# Substitutions in a minibinder against a Roseburia DUF3783 protein

The target was a DUF3783 domain-containing protein from Roseburia, and the sequence used may represent a single domain. Its site combined helices, strands and loops, with nonpolar side chains flanked by charged ones.

Target sequence: MAEWQIFSTSLRKEFSLMHPVLLFYNLENSKGRTLKMLCLRLKIKIRIITKEQYNQTLGALAGIDGFPLKEEAYTGDGFTDEMLVFKGFDNALLDRFLVEFKKLHLTRIGLKAVLTEHNINWDSIALHEELLAEDKKMHEN

Starting binder, 78 residues: DDAELLRRLARRFGFDEFFRNLSDESAEKILKAIKKGDREKLFKVLEEIARKNGMSEEDFEELARIAFLLADFFGDDF

The predicted pose of the binder on its target:
């Protein structure tokens, strides 16, 4: 018993008790529209993130109370990679989303993350850089 | 290394506590199976880990759910 802990409480688990939200980056195309239709079927709130919002915290973009929007807009170059951020998905919903995604025969979306206590205060630029580094490591031999 | 990568990916999901007590060898085996997309091998690795750690059936089922969720999320199909 003491040698194995099933799970500790985390902020991700608290977020799963809230309405699920999916943040969409650079998916204003047919793939993105198909995913938005899936979100509607699964009752997932859709949030489209624009480059001008890349300086906002992920918490603010996800609509979480206590994360105010900054008045300044992002003015840098941004990024054009497709990216998804999952907020408030319990494990069952995430699994169902992934199963349904496979049925749609869409091309892979390599950059994706779940909103957690570790990244909620990051902005989209910081997240993008981290996900690129991780994606590279996942494909090393 | 692969053990560190698995722990970072688990941290991204908020499952870092779950993998904290996993040996580096076990973590490496899990991630290698995930990278290859070999679900049968992943299941065998998870069974071996459960046996070594004396896990209850409930704990094994939860480990497997999480491991397959990571495999699907970070795999080539999504």
């Amino acid at each position: 018993m003491a040698e194995w802990q099933i799970f500790s409480t985390s902020l991700r688990k608290e977020f799963s008790l809230m309405h699920p939200v999916l943040l969409f980056y650079n998916l204003e195309n047919s793939k993105g529209r198909t995913l938005k239709m899936l979100c509607l079927r699964l009752k997932i709130k859709i949030r489209i993130i624009t480059k001008e919002q890349y300086n906002q915290t992920l918490g603010a973009l996800a609509g979480i109370d206590g994360f105010p929007l900054k008045e300044e807009a992002y003015t840098g170059d941004g990024f054009t990679d497709e990216m998804l951020v999952f907020k408030g998905f319990d494990n069952a919903l995430l699994d169902r989303f992934l199963v349904e995604f496979k049925k749609l025969h869409l091309t892979r979306i390599g950059l994706k993350a779940v909103l957690t206590e570790h990244n909620i205060n990051w902005d989209s630029i910081a997240l993008h850089e981290e996900l690129l580094a991780e994606d590279k490591k996942m494909h090393e031999n | 290394d692969d053990a560190e990568l698995l722990r970072r990916l688990a941290r991204r999901f908020g499952f870092d506590e779950f993998f904290r007590n996993l040996s580096d060898e076990s973590a490496e085996k899990i991630l290698k199976a995930i990278k290859k997309g070999d679900r049968e091998k992943l299941f065998k690795v998870l069974e071996e880990i459960a046996r070594k750690n004396g896990m209850s059936e409930e704990d094994f089922e939860e480990l497997a759910r999480i491991a397959f969720l990571l495999a699907d999320f970070f795999g080539d199909d999504f």

All structures and effects on binding described here came from computational prediction, not from measurement. Each variant was built on and compared with the best design so far, and its substitutions were carried forward only if it came out ahead.

## 1. D76Q

Asp76, in the binder's C-terminal loop, only grazed target Arg108 and His139. Replacing it with glutamine left predicted affinity essentially unchanged. The Gln76 backbone hydrogen-bonded to target Arg108, but binder Phe13 and Asp59 lost contacts elsewhere, possibly offsetting that gain.

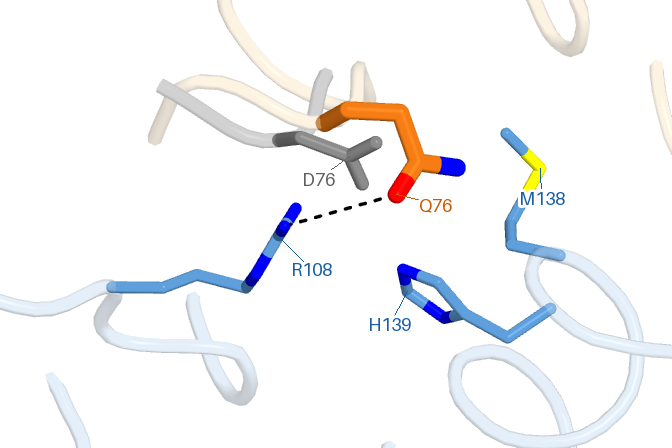
D76Q near target Arg108, Met138 and His139, with the old side chain in gray, the new one in orange and target residues in blue. Here and below, any dashes link polar atoms that lie close in one sampled model; only those that persist from model to model count as bonds in the text.

## 2. I66A

Ile66, in binder helix 5, had no consistent contact with the target. The alanine variant was computed to be about neutral. Its complex could not be modelled with confidence, however, so this was weak evidence that the larger side chain was dispensable.

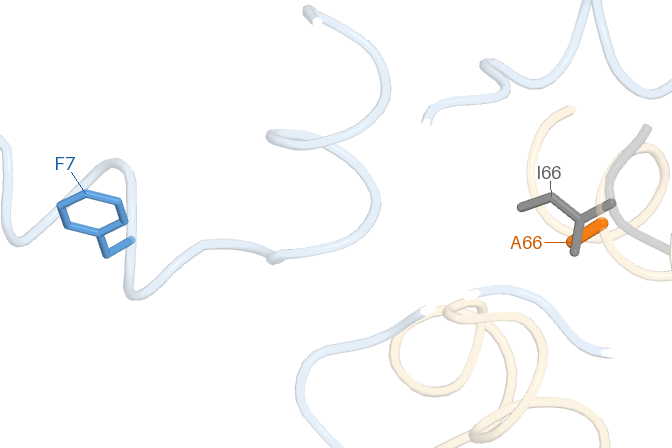
I66A shown with target Phe7.

## 3. D76P

Binder Asp76, at the fringe of target Arg108 and His139, was next changed to proline. This variant was predicted to bind more tightly and became the best design so far. Pro76 only brushed target Arg108, so contacts did not explain the gain. Since glutamine had removed the same charge without benefit, proline may have helped by restricting the loop's backbone.

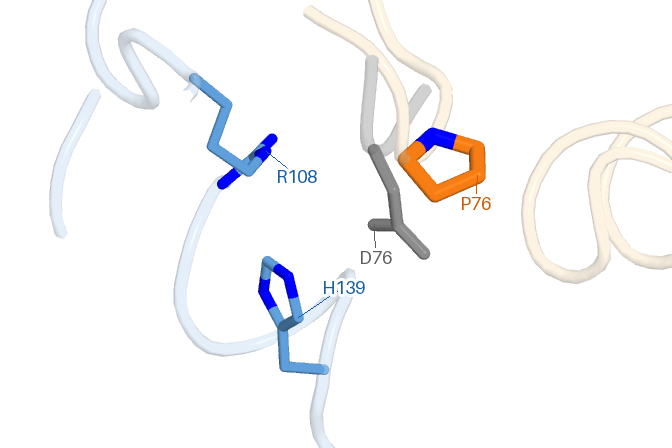
D76P beside target Arg108 and His139.

## 4. R11K/F13M/I49R/F73D

In binder helix 1, Arg11 lay against target His118, while Phe13 contacted target Leu94 and Val114 and hydrogen-bonded through its backbone to target Arg12. Binder Ile49 grazed target Trp4. Binder Phe73 nestled among target Phe86, Leu94, Leu98 and Lys112 to Val114, its backbone bonded to Lys112.

Together, the substitutions were expected to reduce affinity. No reliable binding mode emerged. Placing aspartate in the largely nonpolar surroundings of Phe73 was a plausible cost, although the other changes may have contributed.

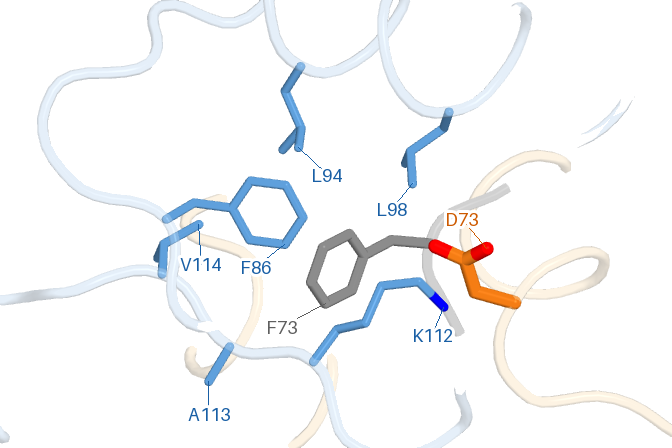
F73D among target Phe86, Leu94, Leu98, Lys112, Ala113 and Val114.

## 5. D59Q

Asp59, in binder helix 5, made marginal contact with target Trp4. Glutamine here came out level in the prediction. The contact remained just as faint, suggesting that the charge of this peripheral residue mattered little.

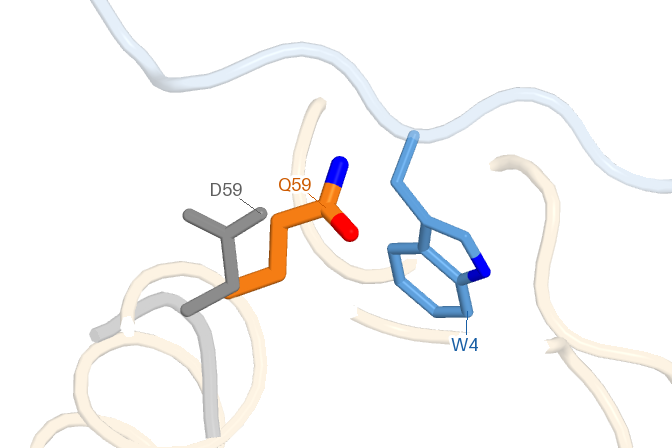
D59Q near target Trp4.

## 6. I49F

Ile49, in binder helix 4, also skimmed target Trp4. Phenylalanine was predicted to bind about as well. Its ring did settle against the tryptophan, but an added aromatic contact outside the main site apparently counted for little.

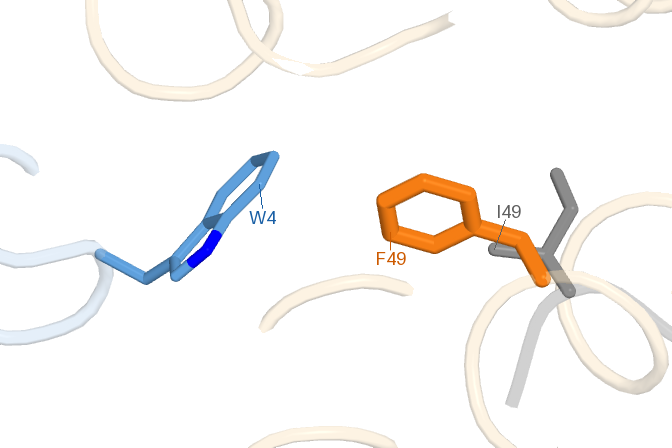
I49F next to target Trp4.

## 7. F74N

Phe74, at the end of binder helix 5, lightly touched target Arg108, Lys112 and Met138. No appreciable change in affinity was expected with asparagine. Asn74 still grazed Arg108 and Met138, and the backbone of binder Gly75 gained a hydrogen bond to Arg108, while binder Phe13 and Phe73 shifted their packing. The ring at position 74 seemed to have contributed little.

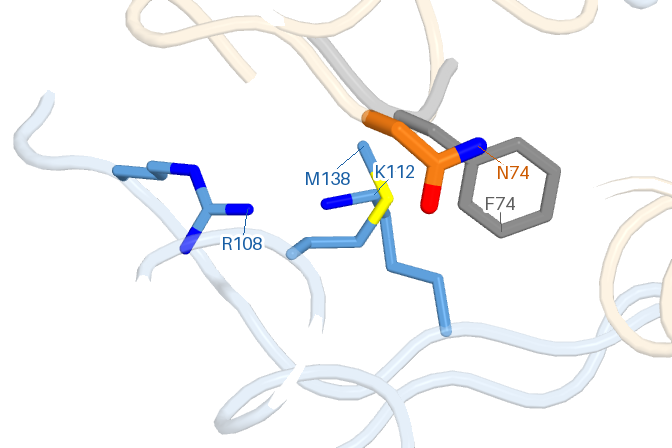
F74N with target Arg108, Lys112 and Met138.

## 8. D16H

Asp16, in binder helix 2, just reached target His118. Histidine was computed to be neither favorable nor unfavorable. It formed no persistent contact with the target, and the faint one it replaced was probably of little value.

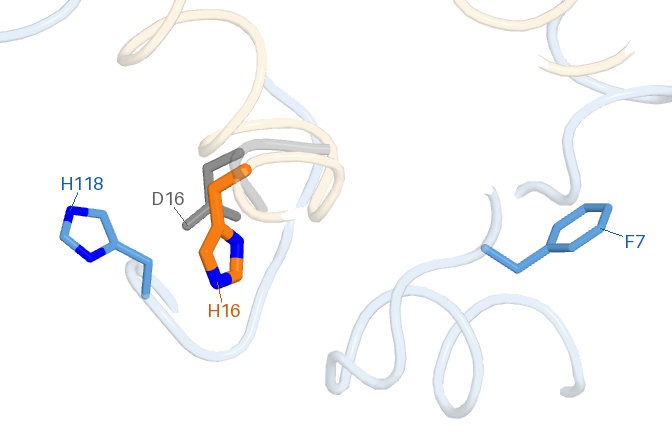
D16H shown with target Phe7 and His118.

## 9. I66M

Binder Ile66, which lacked a lasting target contact, was changed to methionine. Predicted binding stayed about the same. Met66 brushed target Asn91, and binder Phe13 lost its backbone hydrogen bond to target Arg12. As alanine had tentatively suggested, position 66 appeared to have little influence.

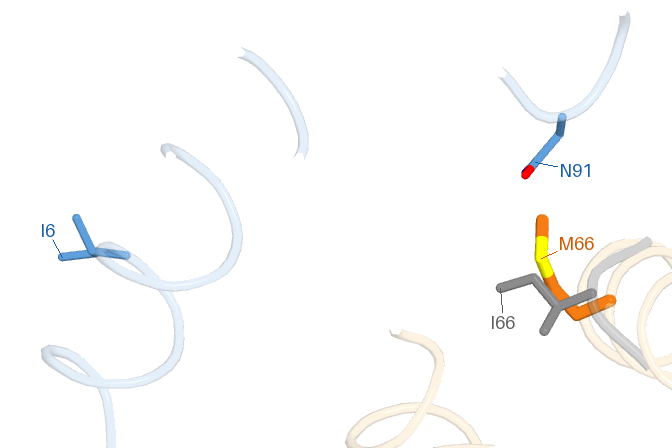
I66M near target Ile6 and Asn91.

## 10. F15K/F18R/A27L/K35R

In binder helix 2, Phe15 rested against target Arg12, and Phe18 against target Trp4 and Ile6. In binder helix 3, Ala27 had no regular target contact and Lys35 lay along target Met138.

This combination came out behind in the prediction. The binder could not be placed confidently, and no single substitution could be blamed. Exchanging two aromatic residues for cations may have removed useful packing and brought like charge near target Arg12.

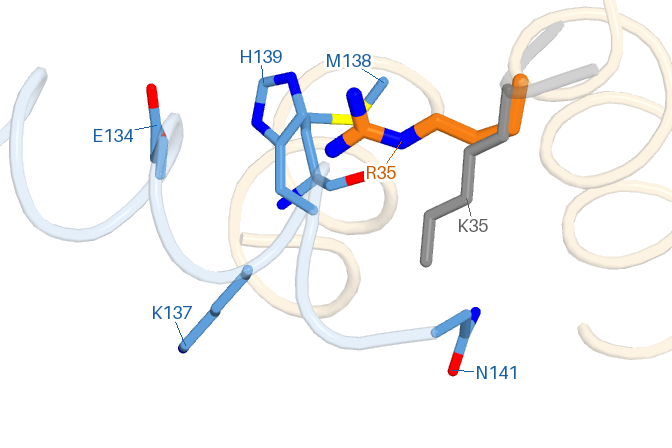
K35R, with the variant laid onto the earlier design's pose, near target Glu134, Lys137, Met138, His139 and Asn141.

## 11. E17Q/L31I/N53L/L69D

Binder Glu17, Leu31 and Asn53 contacted target Phe7, Met138 and Trp4, respectively. Leu69, in binder helix 5, sat against target Asn91 and Leu94.

The substitutions were predicted to diminish binding sharply. No dependable complex was obtained. Asp69 would have put a negative charge beside target Leu94 and near target Asp95, a likely mismatch, but its effect was not isolated.

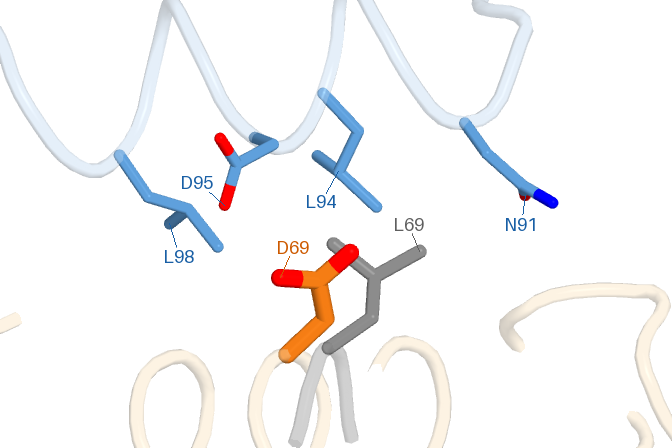
L69D facing target Asn91, Leu94, Asp95 and Leu98.

## 12. D2Q/F73Y/D77M/F78E

Binder Asp2 grazed target Asn141, and binder Asp77 grazed target Phe101 and Lys102. Binder Phe73 occupied its patch around target Phe86, Leu94 and Val114. The binder's terminal Phe78 fitted among target Phe86, Phe97, Leu98, Phe101 and Lys112, with backbone hydrogen bonds to target Ile109 and Lys112.

The variant was predicted to bind more weakly. Its position on the target was uncertain. Glutamate seemed poorly suited to the aromatic pocket around Phe78, and the hydroxyl of Tyr73 may also have been hard to accommodate, but the contributions could not be separated.

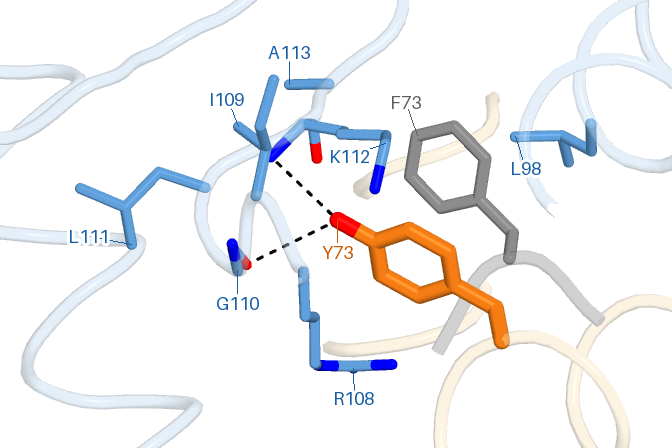
F73Y with target Leu98 and the stretch from Arg108 to Ala113.

## 13. F74M

Binder Phe74, in loose contact with target Arg108, Lys112 and Met138, was replaced by methionine. The substitution was expected to enhance affinity greatly, and this variant became the best design so far.

Met74 packed against target Met138 and hydrogen-bonded through its backbone to target Arg108. Binder Arg12 gave up packing with target Glu134 but gained a salt bridge to target Asp135 and a hydrogen bond to the target Gly110 backbone. Binder Phe13 moved from target Leu94 toward Lys112 and lost its bond to target Arg12. A flexible, nonpolar chain may have fitted where a rigid ring or a short, polar asparagine could not, letting helix 1 settle differently.

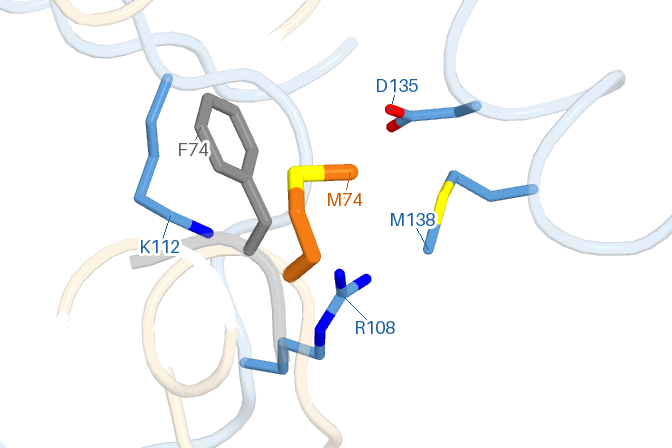
F74M among target Arg108, Lys112, Asp135 and Met138.

## 14. L69Y

Binder Leu69 now lay against target Asp95. Tyrosine made no clear difference to computed affinity and was not kept. Tyr69 contacted target Leu94, Asp95 and Leu98 and hydrogen-bonded to Asp95 and the target Asn91 backbone, while binder Phe78 gained contact with target Phe86. These gains may have been balanced by binder Phe15 leaving Leu94 and binder Lys35 losing its bond to the target Glu140 backbone.

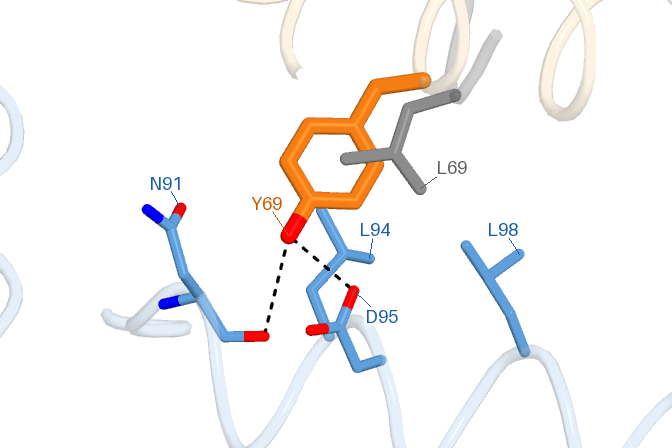
L69Y beside target Asn91, Leu94, Asp95 and Leu98.

## 15. E17N/F18I/F73R/F78W

Binder Glu17 contacted target Phe7 and Ser8 and hydrogen-bonded to the backbone of target Ser8 and Thr9. Binder Phe18 brushed target Trp4 and Asn91. Binder Phe73 leaned on target Leu94 and Lys112, and binder Phe78 filled the pocket by target Phe97, Leu98 and Phe101. Both bonded to Lys112 through their backbones, and Phe78 also to target Ile109.

The set was computed to be unfavorable. Asn17 and Ile18 made no lasting target contacts. Arg73 kept Leu94 and formed a hydrogen bond to target Asn91 and a salt bridge to target Asp95, but lost Lys112. Trp78 stayed in the pocket, exchanging its Ile109 bond for one to target Arg108. Binder Phe13 lost target Ala113 and Val114, so the new polar contacts may not have repaid the packing lost along that strand.

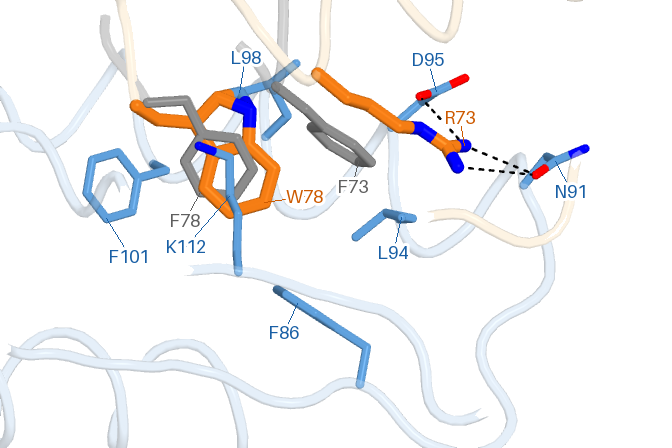
F78W and F73R with target Phe86, Asn91, Leu94, Asp95, Leu98, Phe101 and Lys112.

## 16. F15P

Phe15, in binder helix 2, was in contact with target Leu94. With proline, much weaker binding was predicted. Pro15 only skimmed target Arg12. Binder Phe13 and Leu69 took up contact with Leu94, but binder Arg12 lost its bonds to target Gly110 and Asp135, and Phe13 left target Lys112. Proline lacks both an aromatic ring and a backbone NH, and may have distorted the junction of helices 1 and 2.

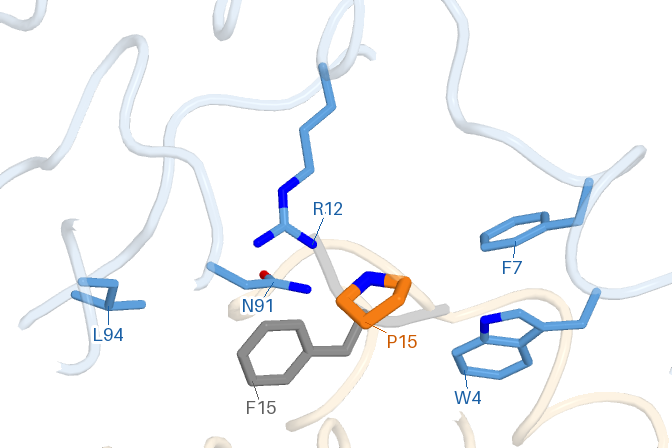
F15P shown with target Trp4, Phe7, Arg12, Asn91 and Leu94.

## 17. K35R/D59Q/F60Y/L69Y

Binder Lys35 lay along target Met138 and hydrogen-bonded to the backbone of target Lys137 and Glu140. In binder helix 5, Asp59 touched target Trp4, Phe60 had no sustained target contact, and Leu69 met target Asp95.

This combination was predicted to boost binding and was kept. Arg35 remained against Met138 and bonded to the backbone of Lys137 and Met138, while Gln59 and Tyr60 stayed clear of the target. Tyr69 repeated its contacts from variant 14. L69Y and D59Q had each been neutral alone, the latter in an earlier design, so the gain may have come from Arg35, Tyr60 or the substitutions acting together.

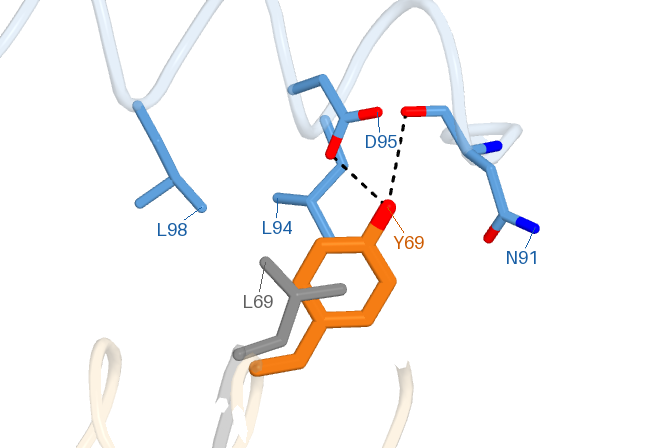
L69Y in the combined variant, with target Asn91, Leu94, Asp95 and Leu98.

## The resulting design and the target's preferences

Variant 17 was the best design overall, carrying K35R/D59Q/F60Y/L69Y/F74M/D76P. Its interface was modelled with confidence, and it was predicted to bind far more tightly than the starting binder.

Final sequence: DDAELLRRLARRFGFDEFFRNLSDESAEKILKAIRKGDREKLFKVLEEIARKNGMSEEQYEELARIAFYLADFMGPDF

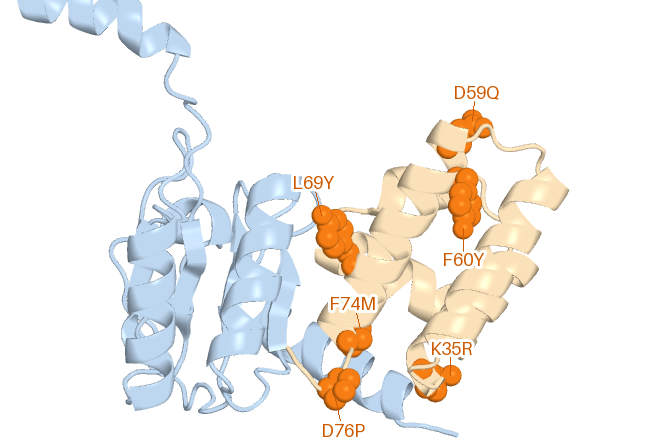
The final complex, with the target in pale blue, the binder in pale orange and side chains that differ from the start as orange spheres.

The predictions favored nonpolar packing at the center of the site. Binder Phe78 filled the pocket of target Phe86, Phe97, Leu98 and Phe101, Phe73 met target Leu94 and Lys112, and Phe13 covered the target strand from Lys112 to Val114. These binder phenylalanines were changed only in combinations, all computed to be unfavorable. The clearest single preferences were for flexible methionine at binder position 74, against target Met138, and proline at loop position 76.

Around this center, the models paired binder Arg12 with target Glu134 and Asp135, binder Arg8 with target Glu130, and binder Asp72 with target Lys102. The binder's C-terminal backbone bonded to target Arg108 and Lys112. Leucine or tyrosine suited binder position 69, with tyrosine coming out ahead only alongside Arg35, Gln59 and Tyr60.

The predictions argued against proline at binder position 15 and, less directly, against charged side chains at positions 15, 18, 69, 73 and 78. Single substitutions at peripheral binder positions 16, 49, 59 and 66 offered no computed advantage.